# Fitting an antibody to an SRPBCC family protein

The surface this antibody comes to cover runs from a short helical stretch, through a loop, and onto neighbouring strands. It belongs to an SRPBCC family protein from a Chloroflexota bacterium, and it mixes charged side chains with greasy ones. Every structure and every shift in binding here is computed, not measured.

Target: MTKTKFDHITVQNDIHIHASPKSALATLSSPREYPLFLPSQISDFFPSGDGFSCKLSLPLLTETFSLTRTASDNFPVQYTATDQSRLRTLSWELTPESEREIHVRLVITIKKPRGILKTILEPLVLPVHLTQMARDTLWGLKQLLEN

Starting antibody Fv: VH: QVQLTESGPGLVAPSQSLSITCTVSGFPLKDYIVHWVRQPPGKGLEWLVVIVTSDKNNYNSALKSRLSISKDNSKSQVFLKMNSLQTDDTAMYYCARMSNHDYWGQGTTLTVSS VL: DIELTQSPATLSVTPGDSVSLSCRASQSIKPLLHWYQQKSHESPRLLIKYRSRLESGIPSRFSGSGSGTDFTLSINSVETEDFGMYFCQQSYYDYLTFGGGTKLEIK

Structure prediction before any mutation:
């Protein structure tokens, strides 16, 4: 699900996972766990401090981005950009259902494009690919946490 | 096709500085992370440095005081400088993209000898 | 800094043998451990990424396993083209580390 607010595009998706809130928090708070579940659209992982850098490869949006974690101990777990990339935030929200059942939502914000051509073309193409990327990321997390 | 090509001085006297260039083609340098790795003759691989952006890089801690890295995205070039060379800096020097898929240059040999 | 210790340093085998190469990390690196092959006078080539993911184009006789600190590269039925050096490499930290290497040579 993609939503625009002023100068940003917001992408949301969610999934149900058979895992504990504690294991999800530990995984999502650790940048070094991300290559274990990130999808192929996000490559070239390199950890840095409390964050990481990657390459994002989508139609009309190919860039290197760098993120750092801003929340420390609890959900929501949030990463924010440390560079000039269009990808600005990556946030995780969790609703516990039981000790071993959780509902996880991924929220990603991306700056709107610069340039007339991209401004016209991106609304036709990018939302489908952003939604698919978010879905693939959540599926990767589910596979990691349920093992 | 993705290519990385190292070029450097070949032979350098001790105490001098090394400057080597990695020229890349087949990908936009600004979107990719580049590493330098060296290999002394008959020995293993030693990671030297990574450049993520012009302001974001990290160095091998043992060599950090002698290394610097930069790049020019418009020329598709990455620059490695190493100061205060000694004979044990003699090695093959590679630039590489290393992560999901690896691409390595053929390497350039540096010999440090008086 | 983390150390990667490879053993044995040299492994002499006959084509057709199955072998295992060991890489031990001084601290846990999760499965963020990769394996490279280097033949004489060539650049290194990635074989296995993230402990067990076979790189595209690499024969299925290569496999990786392990966890945390102890990792293994296995070659089922060594072929003549497999002789050379093998390095493990970690990407868990914001610096990379290579192991010292294992030489696979013909007996």
């Amino acid at each position: 699900m993609t939503k625009t607010k002023f100068d940003h595009i917001t992408v949301q998706n969610d999934i149900h996972i058979h895992a504990s809130p504690k294991s999800a928090l530990a995984t999502l708070s650790s940048p070094r766990e991300y290559p274990l579940f990130l999808p192929s659209q996000i490559s070239d992982f390199f950890p840095s401090g409390d964050g990481f850098s990657c390459k994002l490869s989508l139609p009309l949006l190919t860039e290197t981005f760098s993120l750092t974690r801003t929340a420390s101990d609890n959900f929501p777990v949030q990463y924010t950009a440390t560079d000039q990339s269009r990808l600005r935030t990556l946030s995780w929200e969790l609703t516990p259902e039981s000790e071993r059942e959780i509902h996880v939502r991924l929220v990603i914000t991306i700056k709107k494009p610069r340039g007339i051509l991209k401004t016209i073309l991106e609304p036709l193409v990018l939302p489908v690919h952003l939604t698919q990327m978010a879905r693939d990321t959540l599926w990767g997390l589910k596979q990691l946490l349920e093992n | 096709q993705v290519q990385l090509t190292e070029s450097g001085p070949g032979l350098v006297a001790p105490s001098q500085s090394l400057s080597i260039t990695c020229t890349v083609s087949g990908f936009p340098l600004k979107d990719y992370i580049v590493h330098w790795v060296r290999q002394p003759p008959g020995k293993g691989l030693e990671w030297l440095v990574v450049i993520v952006t012009s302001d974001k890089n990290n160095y091998n801690s043992a060599l950090k005081s002698r290394l610097s890295i930069s790049k020019d995205n418009s020329k598709s070039q990455v620059f490695l400088k190493m100061n205060s060379l000694q004979t044990d800096d003699t090695a093959m020097y590679y630039c590489a993209r290393m992560s999901n898929h690896d691409y390595w240059g053929q390497g350039t040999t540096l010999t440090v000898s008086s | 800094d983390i150390e990667l210790t490879q053993s044995p340093a040299t492994l002499s085998v006959t084509p057709g043998d199955s072998v295992s190469l060991s890489c031990r990390a001084s601290q846990s690196i999760k499965p963020l451990l990769h394996w490279y092959q280097q033949k004489s006078h060539e650049s290194p080539r990635l074989l296995i990424k993230y402990r067990s993911r076979l790189e595209s184009g690499i024969p299925s006789r290569f496999s990786g396993s392990g966890s945390g600190t102890d990792f293994t590269l296995s070659i089922n039925s060594v072929e003549t083209e497999d002789f050379g050096m093998y390095f493990c490499q970690q990407s868990y930290y914001d610096y990379l580390t290579f192991g010292g290497g294992t030489k696979l040579e013909i007996k």

HC and LC mark the antibody's heavy and light chains, each numbered sequentially, and residues without a chain label are the target's. Each trial alters the running best. At first that is the starting design, which has no reliably modelled position on the target.

Trial 1. With HC I33S and LC D94E/Y95Q, binding to the target drops, per the model. The changes remove two bulky side chains and lengthen an acidic one. Neither version docks convincingly, so there are no contacts to explain the drop, and the starting design stays.

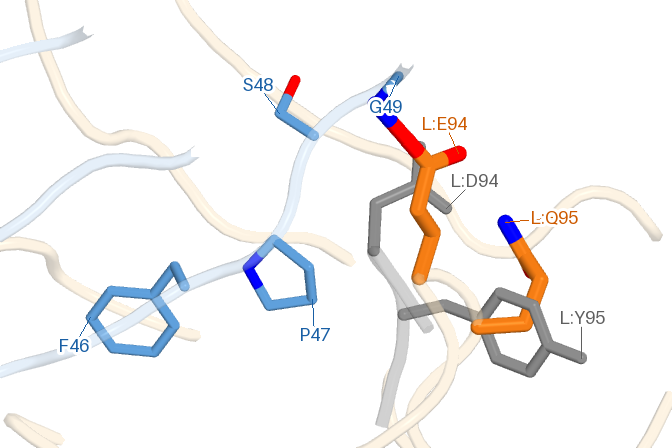
LC D94E/Y95Q near target F46, P47, S48 and G49, with old side chains in gray, new ones in orange and target residues in blue. Each close-up shows one of several predicted models, with close polar atoms joined by dashes; a bond that most other predictions lack is treated as absent in the text.

Trial 2. Carrying HC S99R and LC Y92N, the binder is predicted to bind worse than the running best. The third binding loop of the HC gains a positive charge, while that of the LC loses a ring. The placement remains uncertain and the cause unclear. Both changes are discarded.

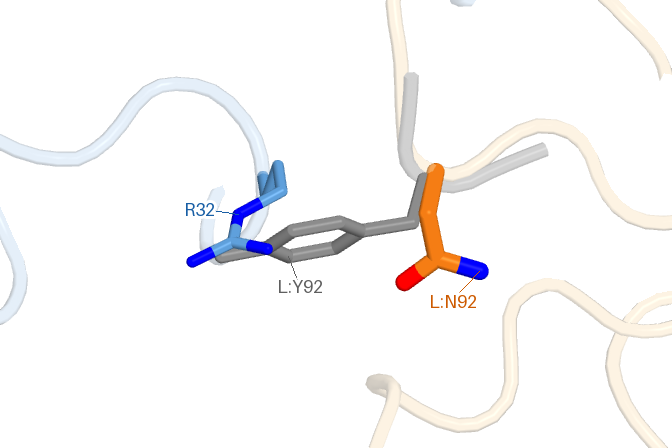
LC Y92N beside target R32.

Trial 3. HC D31L/N58F is probably far tighter than the running best. A credible complex now appears, with HC L31 against T62 and E63, and HC F58 against F46 and S48. Removing an acid near E63 may relieve repulsion, and pairing two aromatic rings may bury greasy surface. The changes share the credit, and both carry forward.

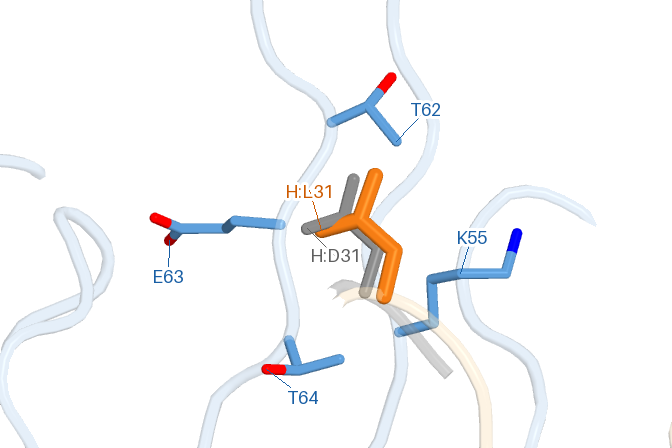
HC D31L with target K55, T62, E63 and T64.

Trial 4. Predicted affinity for the LC Y50L/D94V variant falls sharply. LC Y50 had rested on P35 and LC D94 on F46, but the variant has no dependable placement. Tyrosine rings stack well on proline, so leucine may be a poor substitute, though the valine could equally be responsible. Neither is kept.

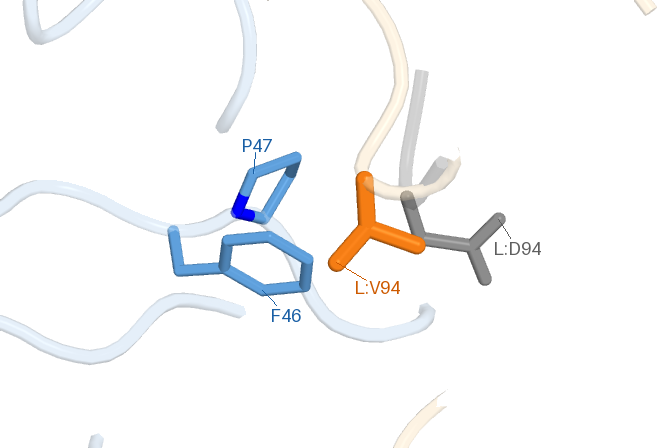
LC D94V near target F46 and P47, with the variant laid onto the earlier design's pose.

Trial 5. With HC L31Y and LC K30N/Y50I, modelled binding holds steady. HC Y31 keeps T62 and E63, reaches K55 and hydrogen-bonds to T64 through its backbone, while HC N100 picks up S43 and D44. Meanwhile LC N30 gives up the salt bridge to E33, LC I50 only grazes P35 and L36, and LC L32 leaves L36. Gains and losses may cancel, and the running best stands.

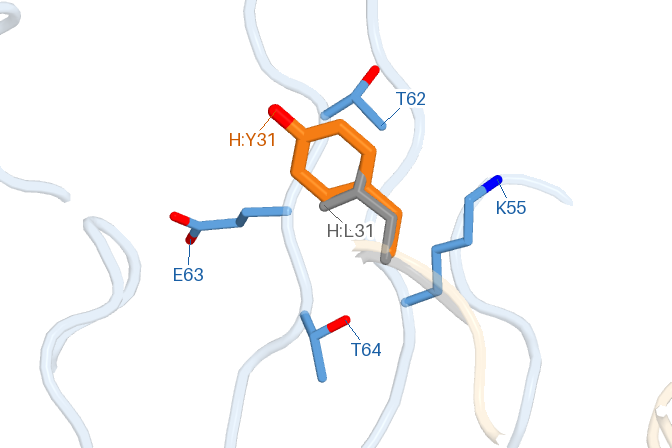
HC L31Y with target K55, T62, E63 and T64.

Trial 6. Carrying HC I33R/F58Y and LC D94V, the binder is expected to bind far worse. HC I33 had touched D44, and the other two positions F46, but the complex is no longer well defined. Arginine might seem a natural partner for D44, yet its bulk and charge may fit poorly so near F46. With three changes, all discarded, that is only a guess.

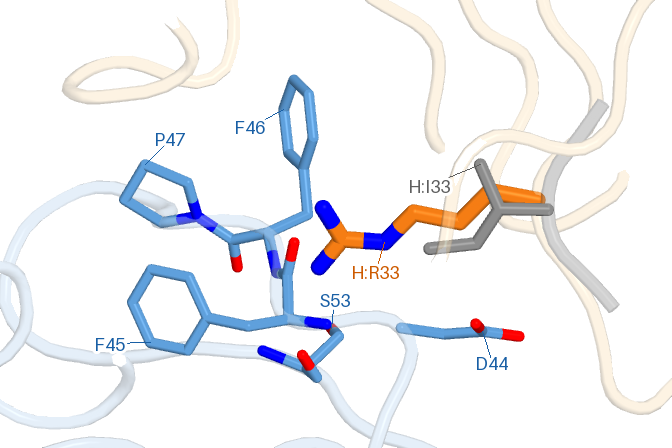
HC I33R near target D44, F45, F46, P47 and S53, with the variant laid onto the earlier design's pose.

Trial 7. HC I33R with LC L32N/Y93V is probably much looser than the running best. Again the model cannot settle on a placement. LC L32 had covered P35 and L36, which suit a polar asparagine less well, whereas LC Y93 only brushed R32 and P47. Suspicion grows around HC R33, though it is not tested alone. Nothing carries forward.

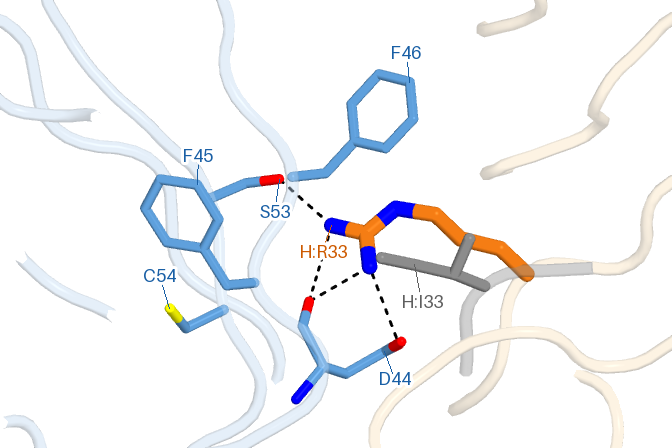
HC I33R with target D44, F45, F46, S53 and C54.

Trial 8. Predicted affinity for the HC Y32I/F58L/S99N variant goes down steeply. These positions had met K55, the F46 and S48 pair, and D44, respectively, and the variant no longer docks reliably. Trading two flat rings for branched side chains plausibly spoils the fit, as could enlarging the serine. The set is dropped.

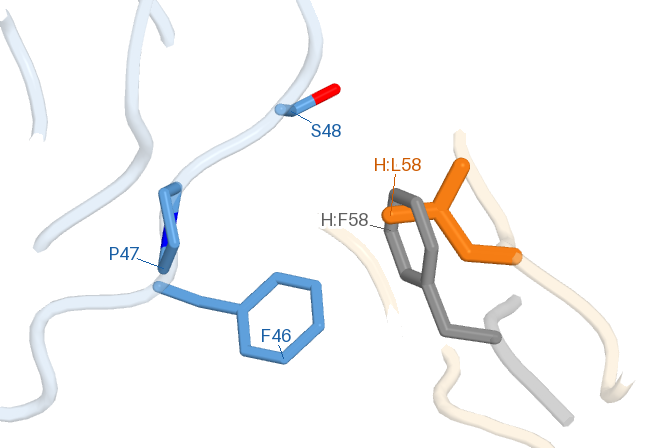
HC F58L with target F46, P47 and S48.

Trial 9. With LC Y50I/R53E, binding falls a long way, per the model. LC Y50 loses its hold on P35, and LC R53 its hydrogen bond to the L36 backbone, while LC Y93 gains contact with R32. Glutamate cannot donate a hydrogen bond as arginine does. Since LC Y50I was tolerated among the changes of trial 5, the charge reversal is the likelier cause. Both are discarded.

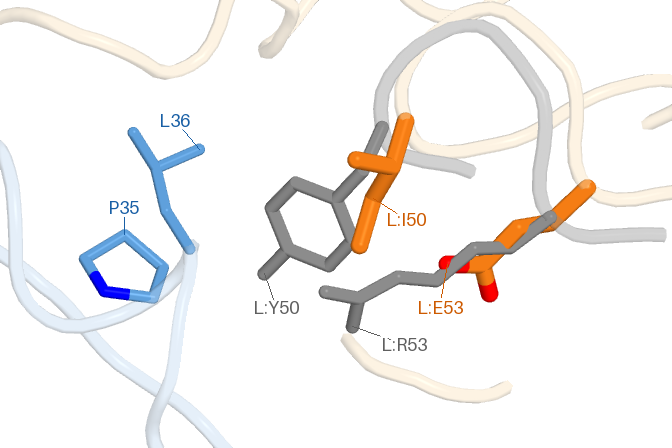
LC Y50I/R53E beside target P35 and L36.

Trial 10. Carrying HC N57K and LC Y93S/D94E, the binder is predicted to bind better. LC D94 had touched only F46, but the longer glutamate also reaches P47 and S48, forms a salt bridge with R32 and hydrogen-bonds to the G49 backbone. HC N100 gains a bond to D44, though HC L31 leaves T62 and LC L32 leaves P35 and L36.

HC K57 makes no lasting contact and LC S93 just skims P47, so the glutamate looks like the main contributor. It was also in the weaker variant of trial 1, however, so context seems to matter. All three changes join the running best.

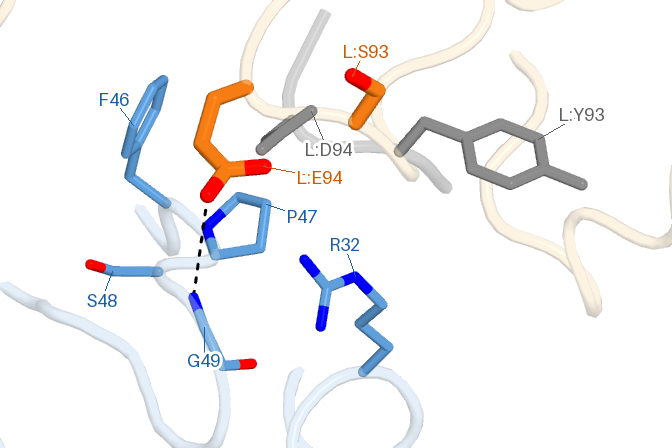
LC Y93S/D94E with target R32, F46, P47, S48 and G49.

Trial 11. HC Y32D with LC R53Y is probably far looser. HC Y32 had lain against K55 and hydrogen-bonded to it, whereas the aspartate sits near the like-charged D44. HC R97 ends up close to K55, another likely repulsion, and HC N100 loses its bond to D44. LC Y53 also gives up the arginine's bond, which by now went to the P35 backbone. Neither change stays.

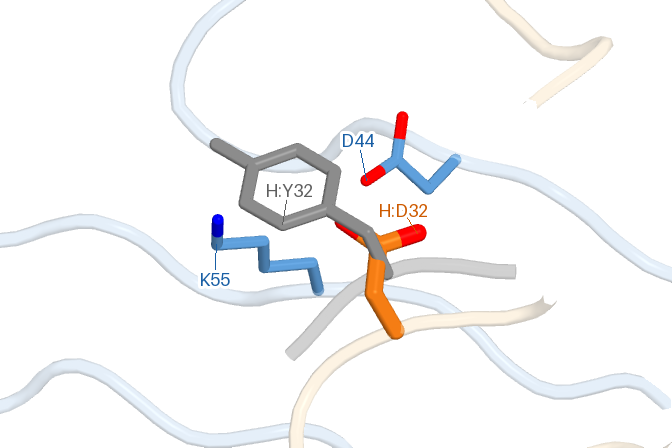
HC Y32D with target D44 and K55.

Trial 12. Predicted affinity for the HC L31Y/T53R variant goes down. HC Y31 spreads from E63 onto K55, T62 and T64. HC R53 keeps the threonine's contact with T64, adds C54, and hydrogen-bonds to target S53 and the D44 backbone. Only the bond from HC N100 to D44 is lost, so the contacts do not readily explain the decline. The pair is dropped.

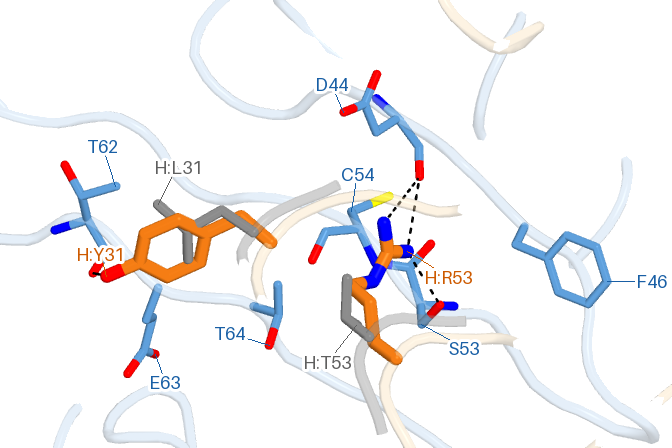
HC L31Y/T53R with target D44, F46, S53, C54, T62, E63 and T64.

Trial 13. With HC Y32E/S99R and LC P31V, modelled binding drops heavily. HC E32 swaps the tyrosine's packing and hydrogen bond for a salt bridge to K55, but it also comes close to D44. HC R99 and LC V31 retain their predecessors' contacts with D44 and L36. A neutral ring seems to suit this spot between opposite charges better than an acid does. None is kept.

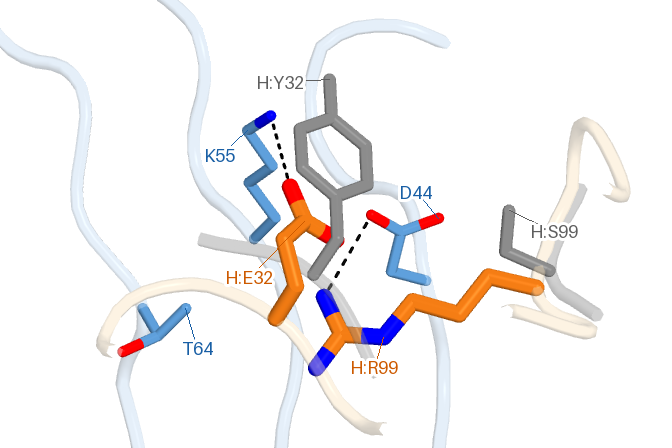
HC Y32E/S99R with target D44, K55 and T64.

Trial 14. Carrying HC I33F and LC K30Q/S91G, the binder is expected to bind like the running best. HC F33 meets F46 as the isoleucine did, LC G91 still only grazes P47, and LC L32 gains F45. The salt bridges to E33 and R32 disappear, as do the contacts of HC L31 with E63 and HC V50 with F46. Those bridges may be worth little, but the running best is unchanged.

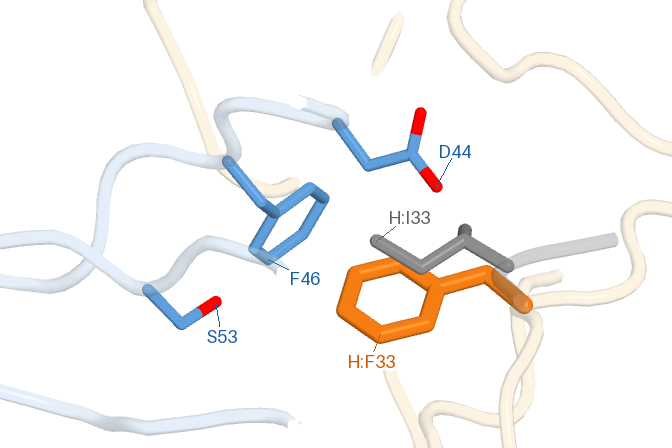
HC I33F with target D44, F46 and S53.

Trial 15. HC V52L with LC K30G is probably tighter than the running best. HC L52 stays on F46, where its extra carbon may fill space better than valine. LC G30 gives up the salt bridge to E33, and LC E94 comes off P47. No new contact accounts for the gain, and neither change is isolated. Both carry forward.

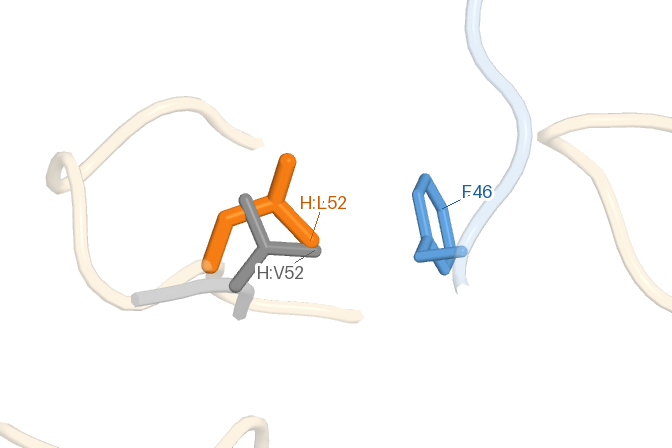
HC V52L beside target F46.

Trial 16. Predicted affinity for the variant with HC I33S and LC G30S goes down. HC S33 trades packing on F46 for hydrogen bonds to D44. LC S30 only brushes E33, and LC E94 loses its bond to G49. Covering the aromatic ring is plausibly worth more than the new polar contacts, and both changes are discarded.

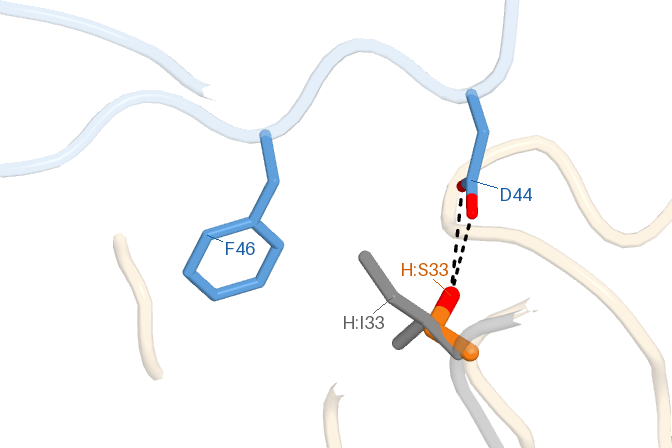
HC I33S with target D44 and F46.

The best design overall comes from trial 15. It carries HC D31L/V52L/N57K/N58F and LC K30G/Y93S/D94E, has a confidently modelled interface, and is predicted to bind far better than the start.

Final sequence: VH: QVQLTESGPGLVAPSQSLSITCTVSGFPLKLYIVHWVRQPPGKGLEWLVVILTSDKKFYNSALKSRLSISKDNSKSQVFLKMNSLQTDDTAMYYCARMSNHDYWGQGTTLTVSS VL: DIELTQSPATLSVTPGDSVSLSCRASQSIGPLLHWYQQKSHESPRLLIKYRSRLESGIPSRFSGSGSGTDFTLSINSVETEDFGMYFCQQSYSEYLTFGGGTKLEIK

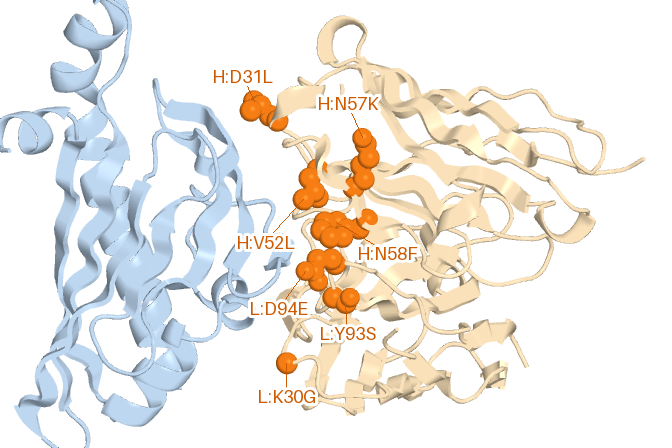
The whole final complex, with the target in pale blue, the binder in pale orange and side chains that differ from the start as orange spheres.

So what does this target want? The predictions favor surrounding F46 with nonpolar side chains: isoleucine or phenylalanine at HC 33, leucine at HC 52 and phenylalanine at HC 58. Glutamate at LC 94 completes that pocket and reaches the G49 backbone. Nearby, they favor tyrosine at HC 32 against K55, small polar HC S99 and HC N100 at D44, and HC T53 bonding to T64. Leucine at HC 31 arrived with the large gain, though it keeps no steady contact in the end.

Along the helix, the predictions favor a hydrogen-bond donor, LC R53, and a ring, LC Y50, at P35. LC P31 covers L36, while LC L32 and LC Y92 meet R32. The salt bridge to E33 appears dispensable.

Since changes always came in groups, the warnings are inferences: avoid acids at HC 32, arginine or serine at HC 33, valine at LC 94, and replacing LC R53. In these models, an added salt bridge or hydrogen bond is no guarantee of tighter binding, especially when it costs packing on F46 or K55.